# Side-chain replacements in a minibinder against a bacterial acetyltransferase

Target, a bacterial acetyltransferase: MHLFAKNSAKLTAYCRIIPEQDGVHIGRVLVTEEARGTGFAKKLMAQALTICQQQWQSENVYVQAQAYLQDFYQSLGFKPISEVYLEDGIPHLDMVKGE

Starting binder: MEIFAIKDDGSEVDLSDEEKLKENVFIFVKKRIEEKLGSKAQKQTASFLNAFSKYQLNIKQLKRLKKKLEYVIDNKILLTQEEYEKILKEIVSQ

In silico complex, binder last:
């Protein structure tokens, strides 16, 4: 599922909801520079979590987070489940919500 | 703010739905970036989204953008956000 946020007809944020065997995964949230700090990304993620519960009744929702966004995901109730690692030279960590 | 969803059933992106053409063009370009550009895909997608969000394109312009970016991506040409904006400005002016 592709999830879009718009403001005044402008695309402001995007993520992908991917049902997997171990639970539901939310792909990396993309947010425009103009929409940073506005709460649009947080609202998009909150809706994504609602959809995960309603459509898949998932006990666990996973993200592969860029490390600099760890506090953002923690504010939504995600917890780290891996150490920081490099993906394409960019620090990431795995996180889960719903334990 | 408005939030909406487009199904992802693994099929080809539907470019015939004119009401969702902007979103489907974004999905098409993002998928093509991921297929062709490997480790550069995340930065390229972010640069494209930032540029693309600034412009309102009609159906004809969206189809022209898709063709132009398909060529760019298939030839593995990496663009900055400013270079994406230049392409968008050219298309909107026509």
């Amino acid at each position: 599922m592709h999830l879009f946020a718009k403001n005044s007809a402008k695309l402001t944020a995007y993520c992908r909801i991917i049902p997997e065997q171990d639970g539901v995964h939310i792909g990396r949230v993309l947010v425009t520079e103009e929409a940073r700090g506005t709460g649009f990304a947080k609202k998009l993620m909150a809706q994504a979590l609602t959809i995960c519960q309603q459509q898949w009744q998932s006990e666990n929702v996973y993200v592969q987070a860029q490390a600099y966004l760890q506090d953002f995901y923690q504010s939504l109730g995600f917890k780290p489940i891996s150490e920081v690692y490099l993906e394409d030279g960019i620090p990431h960590l795995d996180m889960v919500k719903g334990e | 703010m408005e939030i909406f969803a487009i199904k992802d059933d693994g099929s080809e992106v539907d470019l015939s739905d004119e009401e969702k053409l902007k979103e489907n063009v974004f999905i098409f370009v993002k998928k093509r970036i991921e297929e062709k550009l490997g480790s550069k895909a995340q930065k390229q997608t972010a640069s494209f989204l930032n540029a693309f969000s600034k412009y309102q394109l009609n159906i004809k312009q969206l189809k022209r953008l898709k063709k132009k970016l398909e060529y760019v991506i298939d030839n593995k040409i990496l663009l900055t956000q400013e270079e994406y904006e230049k392409i968008l400005k050219e298309i909107v002016s026509q």

All structures and changes in binding described here are computed, not measured.

## Helix 2 and its neighbours at the interface

Leu49→Ile, in binder helix 2, makes predicted affinity fall sharply. Leu49 rests against target Leu30 and Thr32, and with isoleucine the binder cannot be placed reliably. Branching nearer the backbone may fit this helical site poorly. The starting binder remains the working design, the one on which replacements are made and judged.

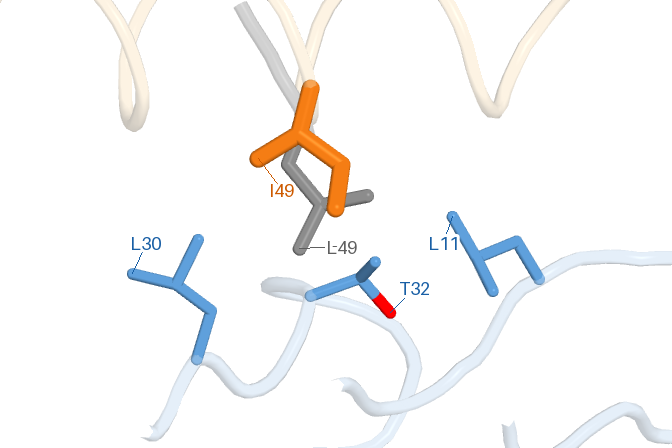
Binder Leu49→Ile (old side chain gray, new orange) with target Leu11, Leu30 and Thr32 (blue). These views use one predicted model apiece and draw its polar contacts as dashes; a bond that most other predictions lack is treated as absent in the text.

With Glu23→Lys/Lys30→Arg/Phe52→Tyr, spanning helices 1 and 2, the design is far less likely to bind, by the model. Binder Glu23 forms a salt bridge with target Lys6, while binder Lys30 and Phe52 meet target Tyr14 and Leu11, respectively. No dependable complex emerges afterwards. Repulsion from Lys6 is a plausible cause, although the replacements cannot be separated.

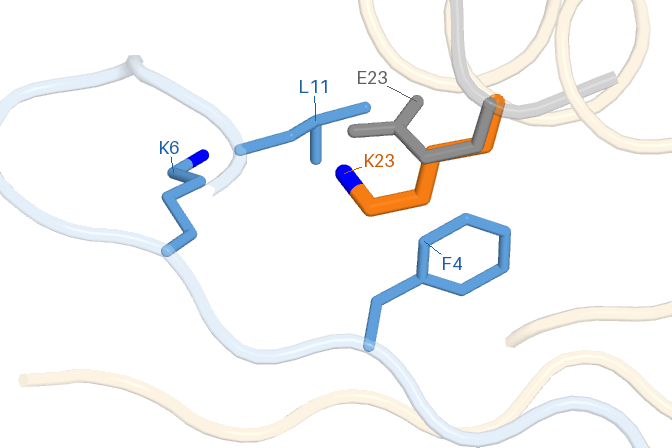
Binder Glu23→Lys with target Phe4, Lys6 and Leu11.

Ile6→Leu/Lys7→Arg/Gln42→Asp is predicted to be very harmful. In binder strand 1, Ile6 pairs its backbone with target His2 and leans on target Phe4. Binder Lys7, in the following loop, only grazes His2, and Gln42 in helix 2 hydrogen-bonds to target Arg28. The new arrangement is too uncertain to interpret, though leucine's weaker preference for strands could contribute.

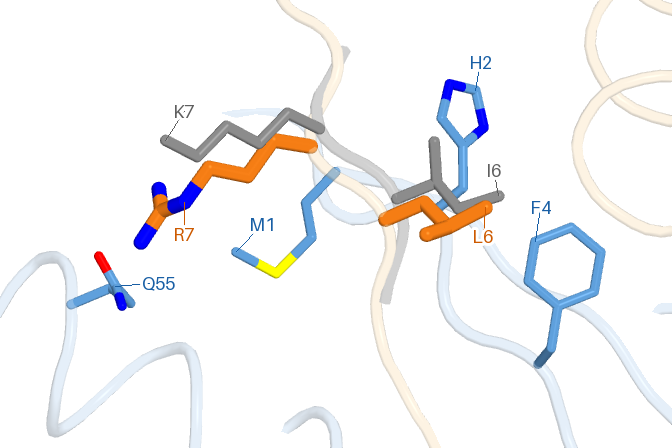
Binder Ile6→Leu/Lys7→Arg with target Met1, His2 and Phe4.

Thr45→Ser, in helix 2, leaves predicted affinity about level and is not kept. Either side chain just brushes target Leu30, so threonine's methyl group appears dispensable. Elsewhere, binder Gln42 loses its hydrogen bond to target Arg28 at no evident cost.

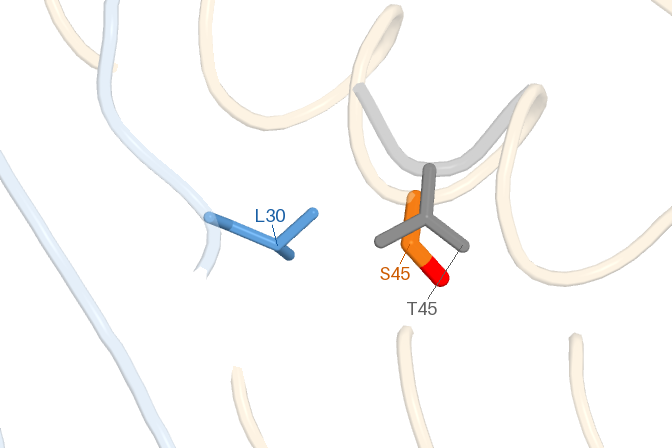
Binder Thr45→Ser beside target Leu30.

Further along helix 2, Ser53→Ala is predicted to be harmless, but no improvement. Serine skims target Lys10, Leu11 and Thr32, whereas alanine settles against Leu11. This nonpolar contact is perhaps too small to matter, and serine stays.

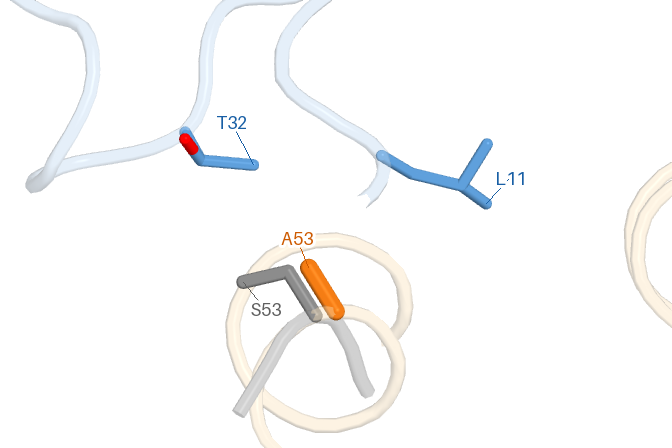
Binder Ser53→Ala with target Leu11 and Thr32.

## Strand 1 and the interface helices

The Glu2→Arg/Lys30→Glu/Ser39→Ala design is about as likely to bind as the working design, by the model, and is set aside. Binder position 2 pairs with target Lys6 through the strand backbone with either side chain, and loop position 39 stays marginal to target Asp88. In helix 1, Glu30 still meets target Tyr14, and both it and binder Glu34 gain salt bridges to target Arg16 and Arg28. Binder Asp8 loses its own bridge to Arg16, which may offset the gain.

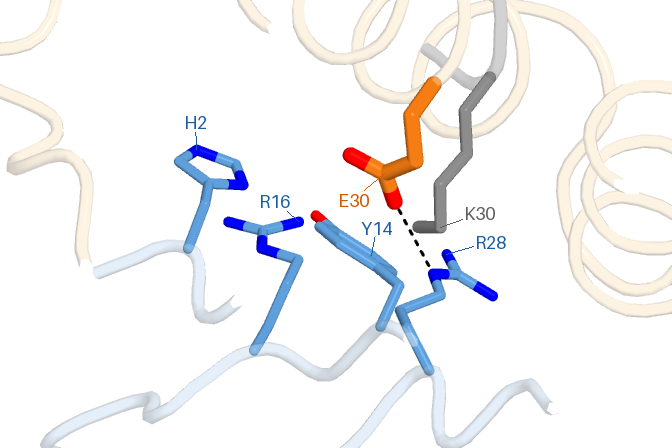
Binder Lys30→Glu with target Tyr14, Arg16 and Arg28.

Predicted affinity falls steeply with Ile3→Phe/Asn50→Leu/Lys54→Arg. On the binder strand, Ile3 nestles among target Leu3, Ala5, Leu44 and Gln47. In helix 2, Asn50 hydrogen-bonds to the backbone of target Glu33, while Lys54 has no lasting partner. The altered binder finds no convincing position. Phenylalanine may be too bulky, and a leucine side chain cannot hydrogen-bond, but neither effect is isolated.

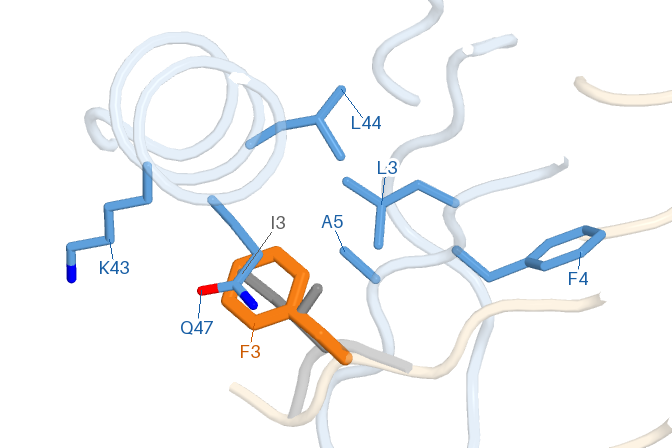
Binder Ile3→Phe with target Leu3, Ala5, Leu44 and Gln47.

Phe26→Ile, alone in helix 1, is predicted to be severely harmful. The binder's ring lies against target Phe4 and Tyr14, and without it no trustworthy complex is obtained. The smaller, branched isoleucine probably cannot cover this aromatic patch.

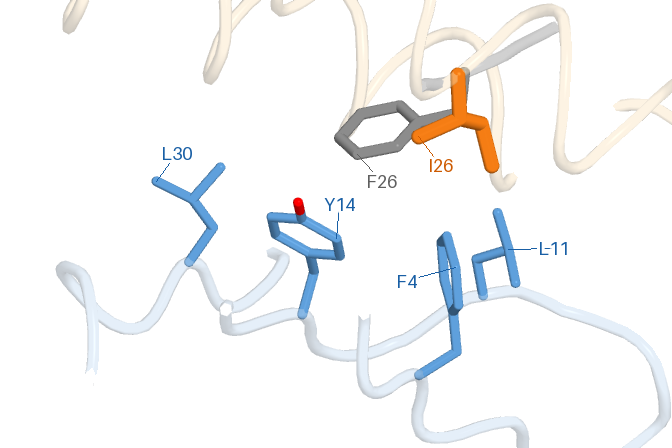
Binder Phe26→Ile, laid onto the earlier design's pose, with target Phe4, Leu11, Tyr14 and Leu30.

With Ala5→Pro/Glu34→Asp/Thr45→Ser, predicted affinity rises, and this becomes the working design. In the binder strand, Ala5 reaches only target Met1, whereas Pro5 also reaches target Leu3. Ser45 now sits against target Leu30, and Asp34 in helix 1, like the glutamate before it, has no stable partner. Proline may add nonpolar surface and stiffen the backbone, but this design alone cannot assign the credit.

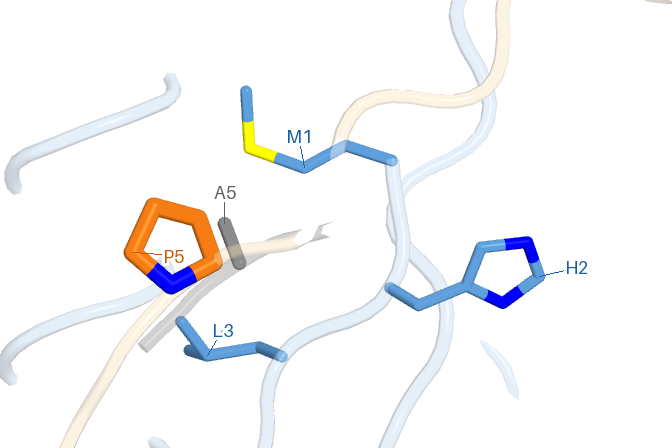
Binder Ala5→Pro with target Met1, His2 and Leu3.

Glu23→Thr/Leu49→Ile/Asn50→Gln yields a design less likely to bind, by the model, and is dropped. In helix 2, Ile49 adds a contact with target Ala13, and Gln50 adds one with target Thr32 and a hydrogen bond to target Glu34. In helix 1, Thr23 still touches target Phe4 but gives up the salt bridge to target Lys6, which binder Glu19 takes over. The lost charge or the branched Ile49 may outweigh the added contacts.

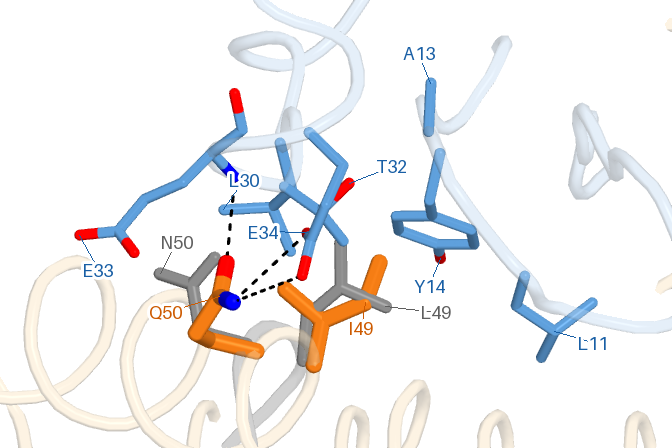
Binder Leu49→Ile/Asn50→Gln with target Ala13, Leu30, Thr32, Glu33 and Glu34.

Ile3→Gln brings a large fall in predicted affinity. Isoleucine fills a mostly nonpolar site formed by target Leu3, Ala5, Lys43, Leu44 and Gln47, while the polar glutamine holds no consistent contact. The backbone hydrogen bond between binder Phe4 and target Phe4 also disappears, suggesting that Ile3 anchors the strand pairing.

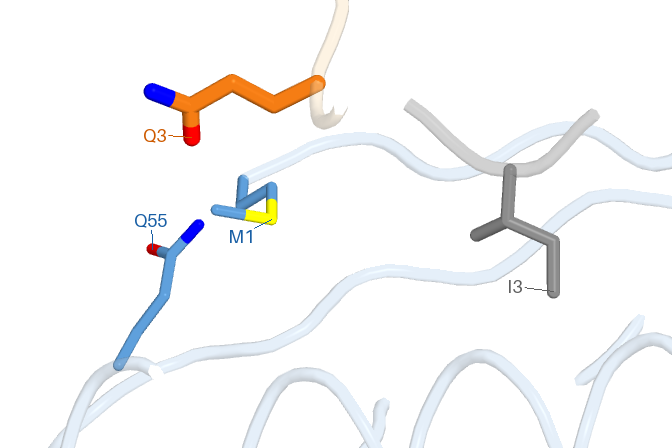
Binder Ile3→Gln, with the old binder laid onto the new pose, and target Met1 and Gln55.

## Helix 4, helix 1 and the paired strand

Ile87→Phe, in helix 4, is predicted to be neutral and is not retained. Neither residue engages the target steadily, which probably explains the tolerance, although binder Pro5 slips away from target Leu3.

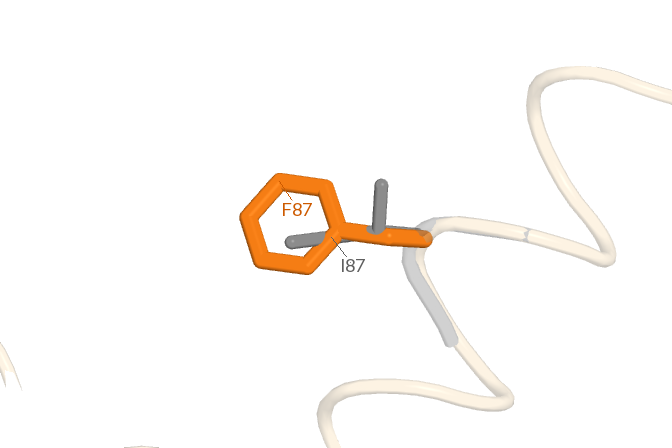
Binder Ile87→Phe, with no target residue near enough to draw.

Predicted affinity hardly moves with Gln81→Arg, also in helix 4. A glancing contact with target Glu33 becomes a salt bridge. Charge pairs at an interface's edge often gain little over their interactions with water, as may be the case here. The working design keeps glutamine.

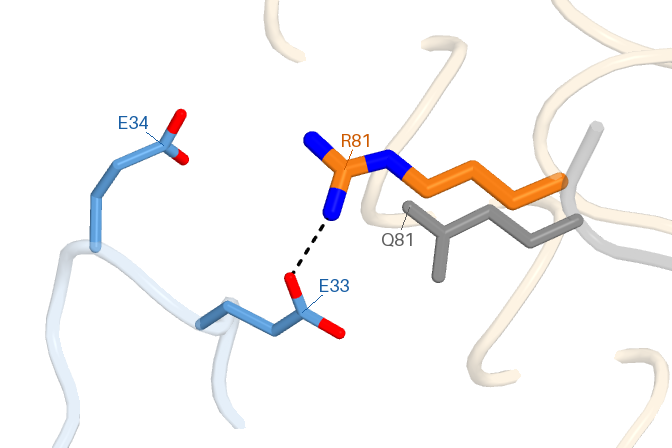
Binder Gln81→Arg with target Glu33 and Glu34.

In helix 1, Lys22→Asp is predicted to be harmless but no better, so lysine stays. Lysine lies along target Leu11, whereas the shorter aspartate only skirts target Lys6, Ala9 and Leu11. Binder Phe26 picks up a contact with Leu11, possibly compensating.

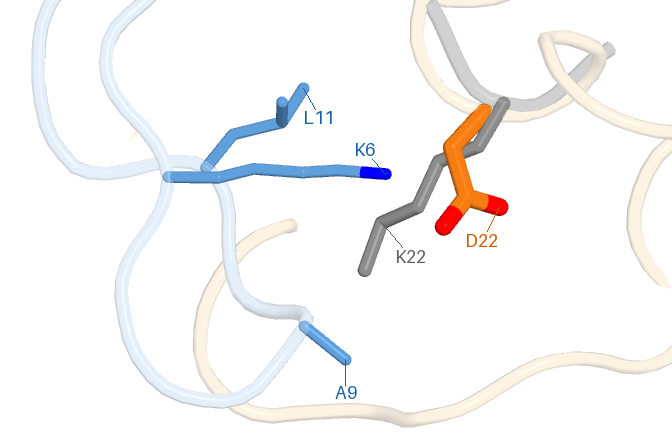
Binder Lys22→Asp with target Lys6, Ala9 and Leu11.

Lys30→Ile, in the same helix, is predicted to be helpful and joins the working design. Lysine rests on target Tyr14 and Leu30, while isoleucine has only light contact with target Arg16, Arg28 and Leu30. The benefit seems indirect: binder Asp34 now bridges to Arg16 in place of binder Asp8, and binder Gln42 hydrogen-bonds to Arg28 and the backbone of target Val29. Removing a positive charge near the arginines may allow this. The earlier Glu30 also removes that charge, without net gain, but in a design that differs at several other positions.

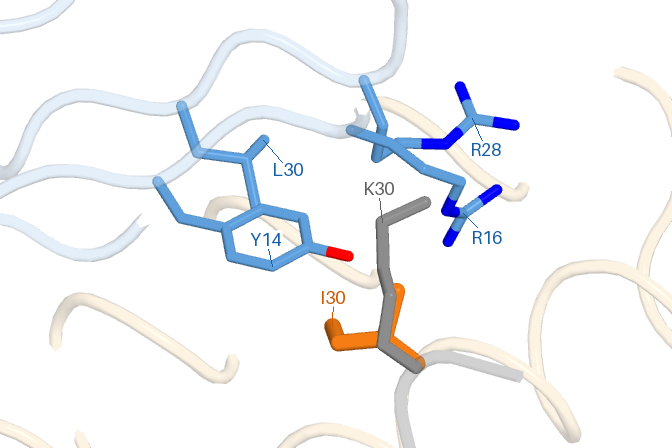
Binder Lys30→Ile with target Tyr14, Arg16, Arg28 and Leu30.

Pro5→Ala, restoring the strand's original residue, lowers predicted affinity, so proline is kept. Alanine holds on to target Met1 but not target Leu3, and binder Lys22 loses its contacts with target Ala9 and Leu11. This single reversal indicates that proline itself contributes, plausibly through packing and backbone shape.

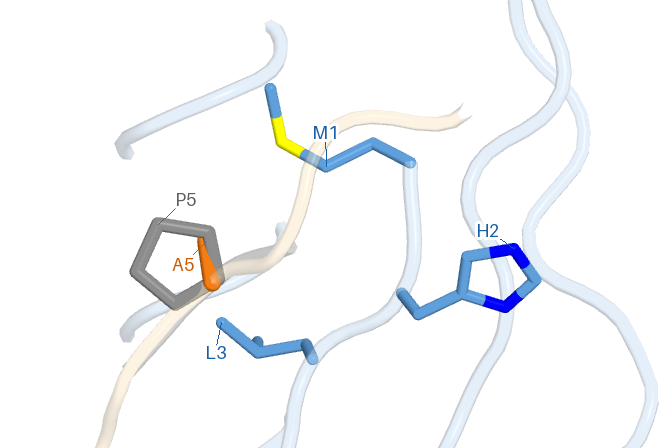
Binder Pro5→Ala with target Met1, His2 and Leu3.

## The whole interface

The best design carries Ala5→Pro/Lys30→Ile/Glu34→Asp/Thr45→Ser. By the model, it is far more likely to bind than the starting binder, and its interface is predicted with confidence.

Final binder: MEIFPIKDDGSEVDLSDEEKLKENVFIFVIKRIDEKLGSKAQKQSASFLNAFSKYQLNIKQLKRLKKKLEYVIDNKILLTQEEYEKILKEIVSQ

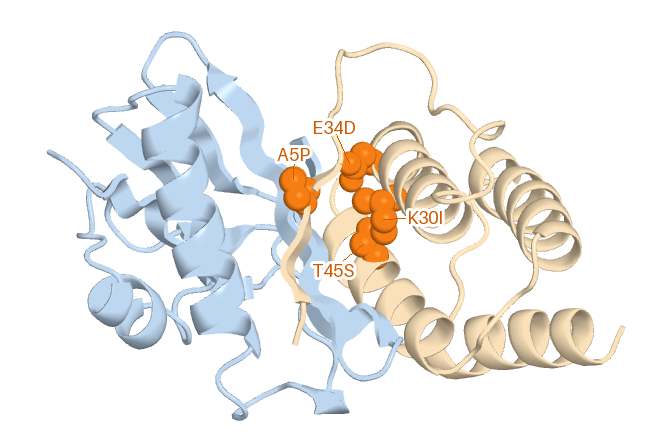
The final complex, with the target pale blue, the binder pale orange and the side chains that differ from the start as orange spheres.

The predictions favor a binder strand whose backbone pairs with target His2, Phe4 and Lys6. It does best with aliphatic Ile3 in the site around target Leu3 and Leu44, and with Pro5 against target Met1 and Leu3.

In binder helix 1, they favor aromatic Phe26 against target Phe4 and Tyr14, and uncharged Ile30 alongside acidic Asp34, which pairs with target Arg16 and Arg28. In helix 2, Leu49 covers target Leu11, Leu30 and Thr32, while the amides of binder Gln42 and Asn50 hydrogen-bond to the target backbone. Those amides and binder Glu23 look worth keeping, though they are only ever replaced in combination.

The predictions argue against a polar side chain, and possibly a bulky aromatic one, at binder position 3, against isoleucine at 26 or 49, and against positive charge at 30. Extra peripheral contacts, as at binder positions 53 and 81, bring no predicted gain by themselves.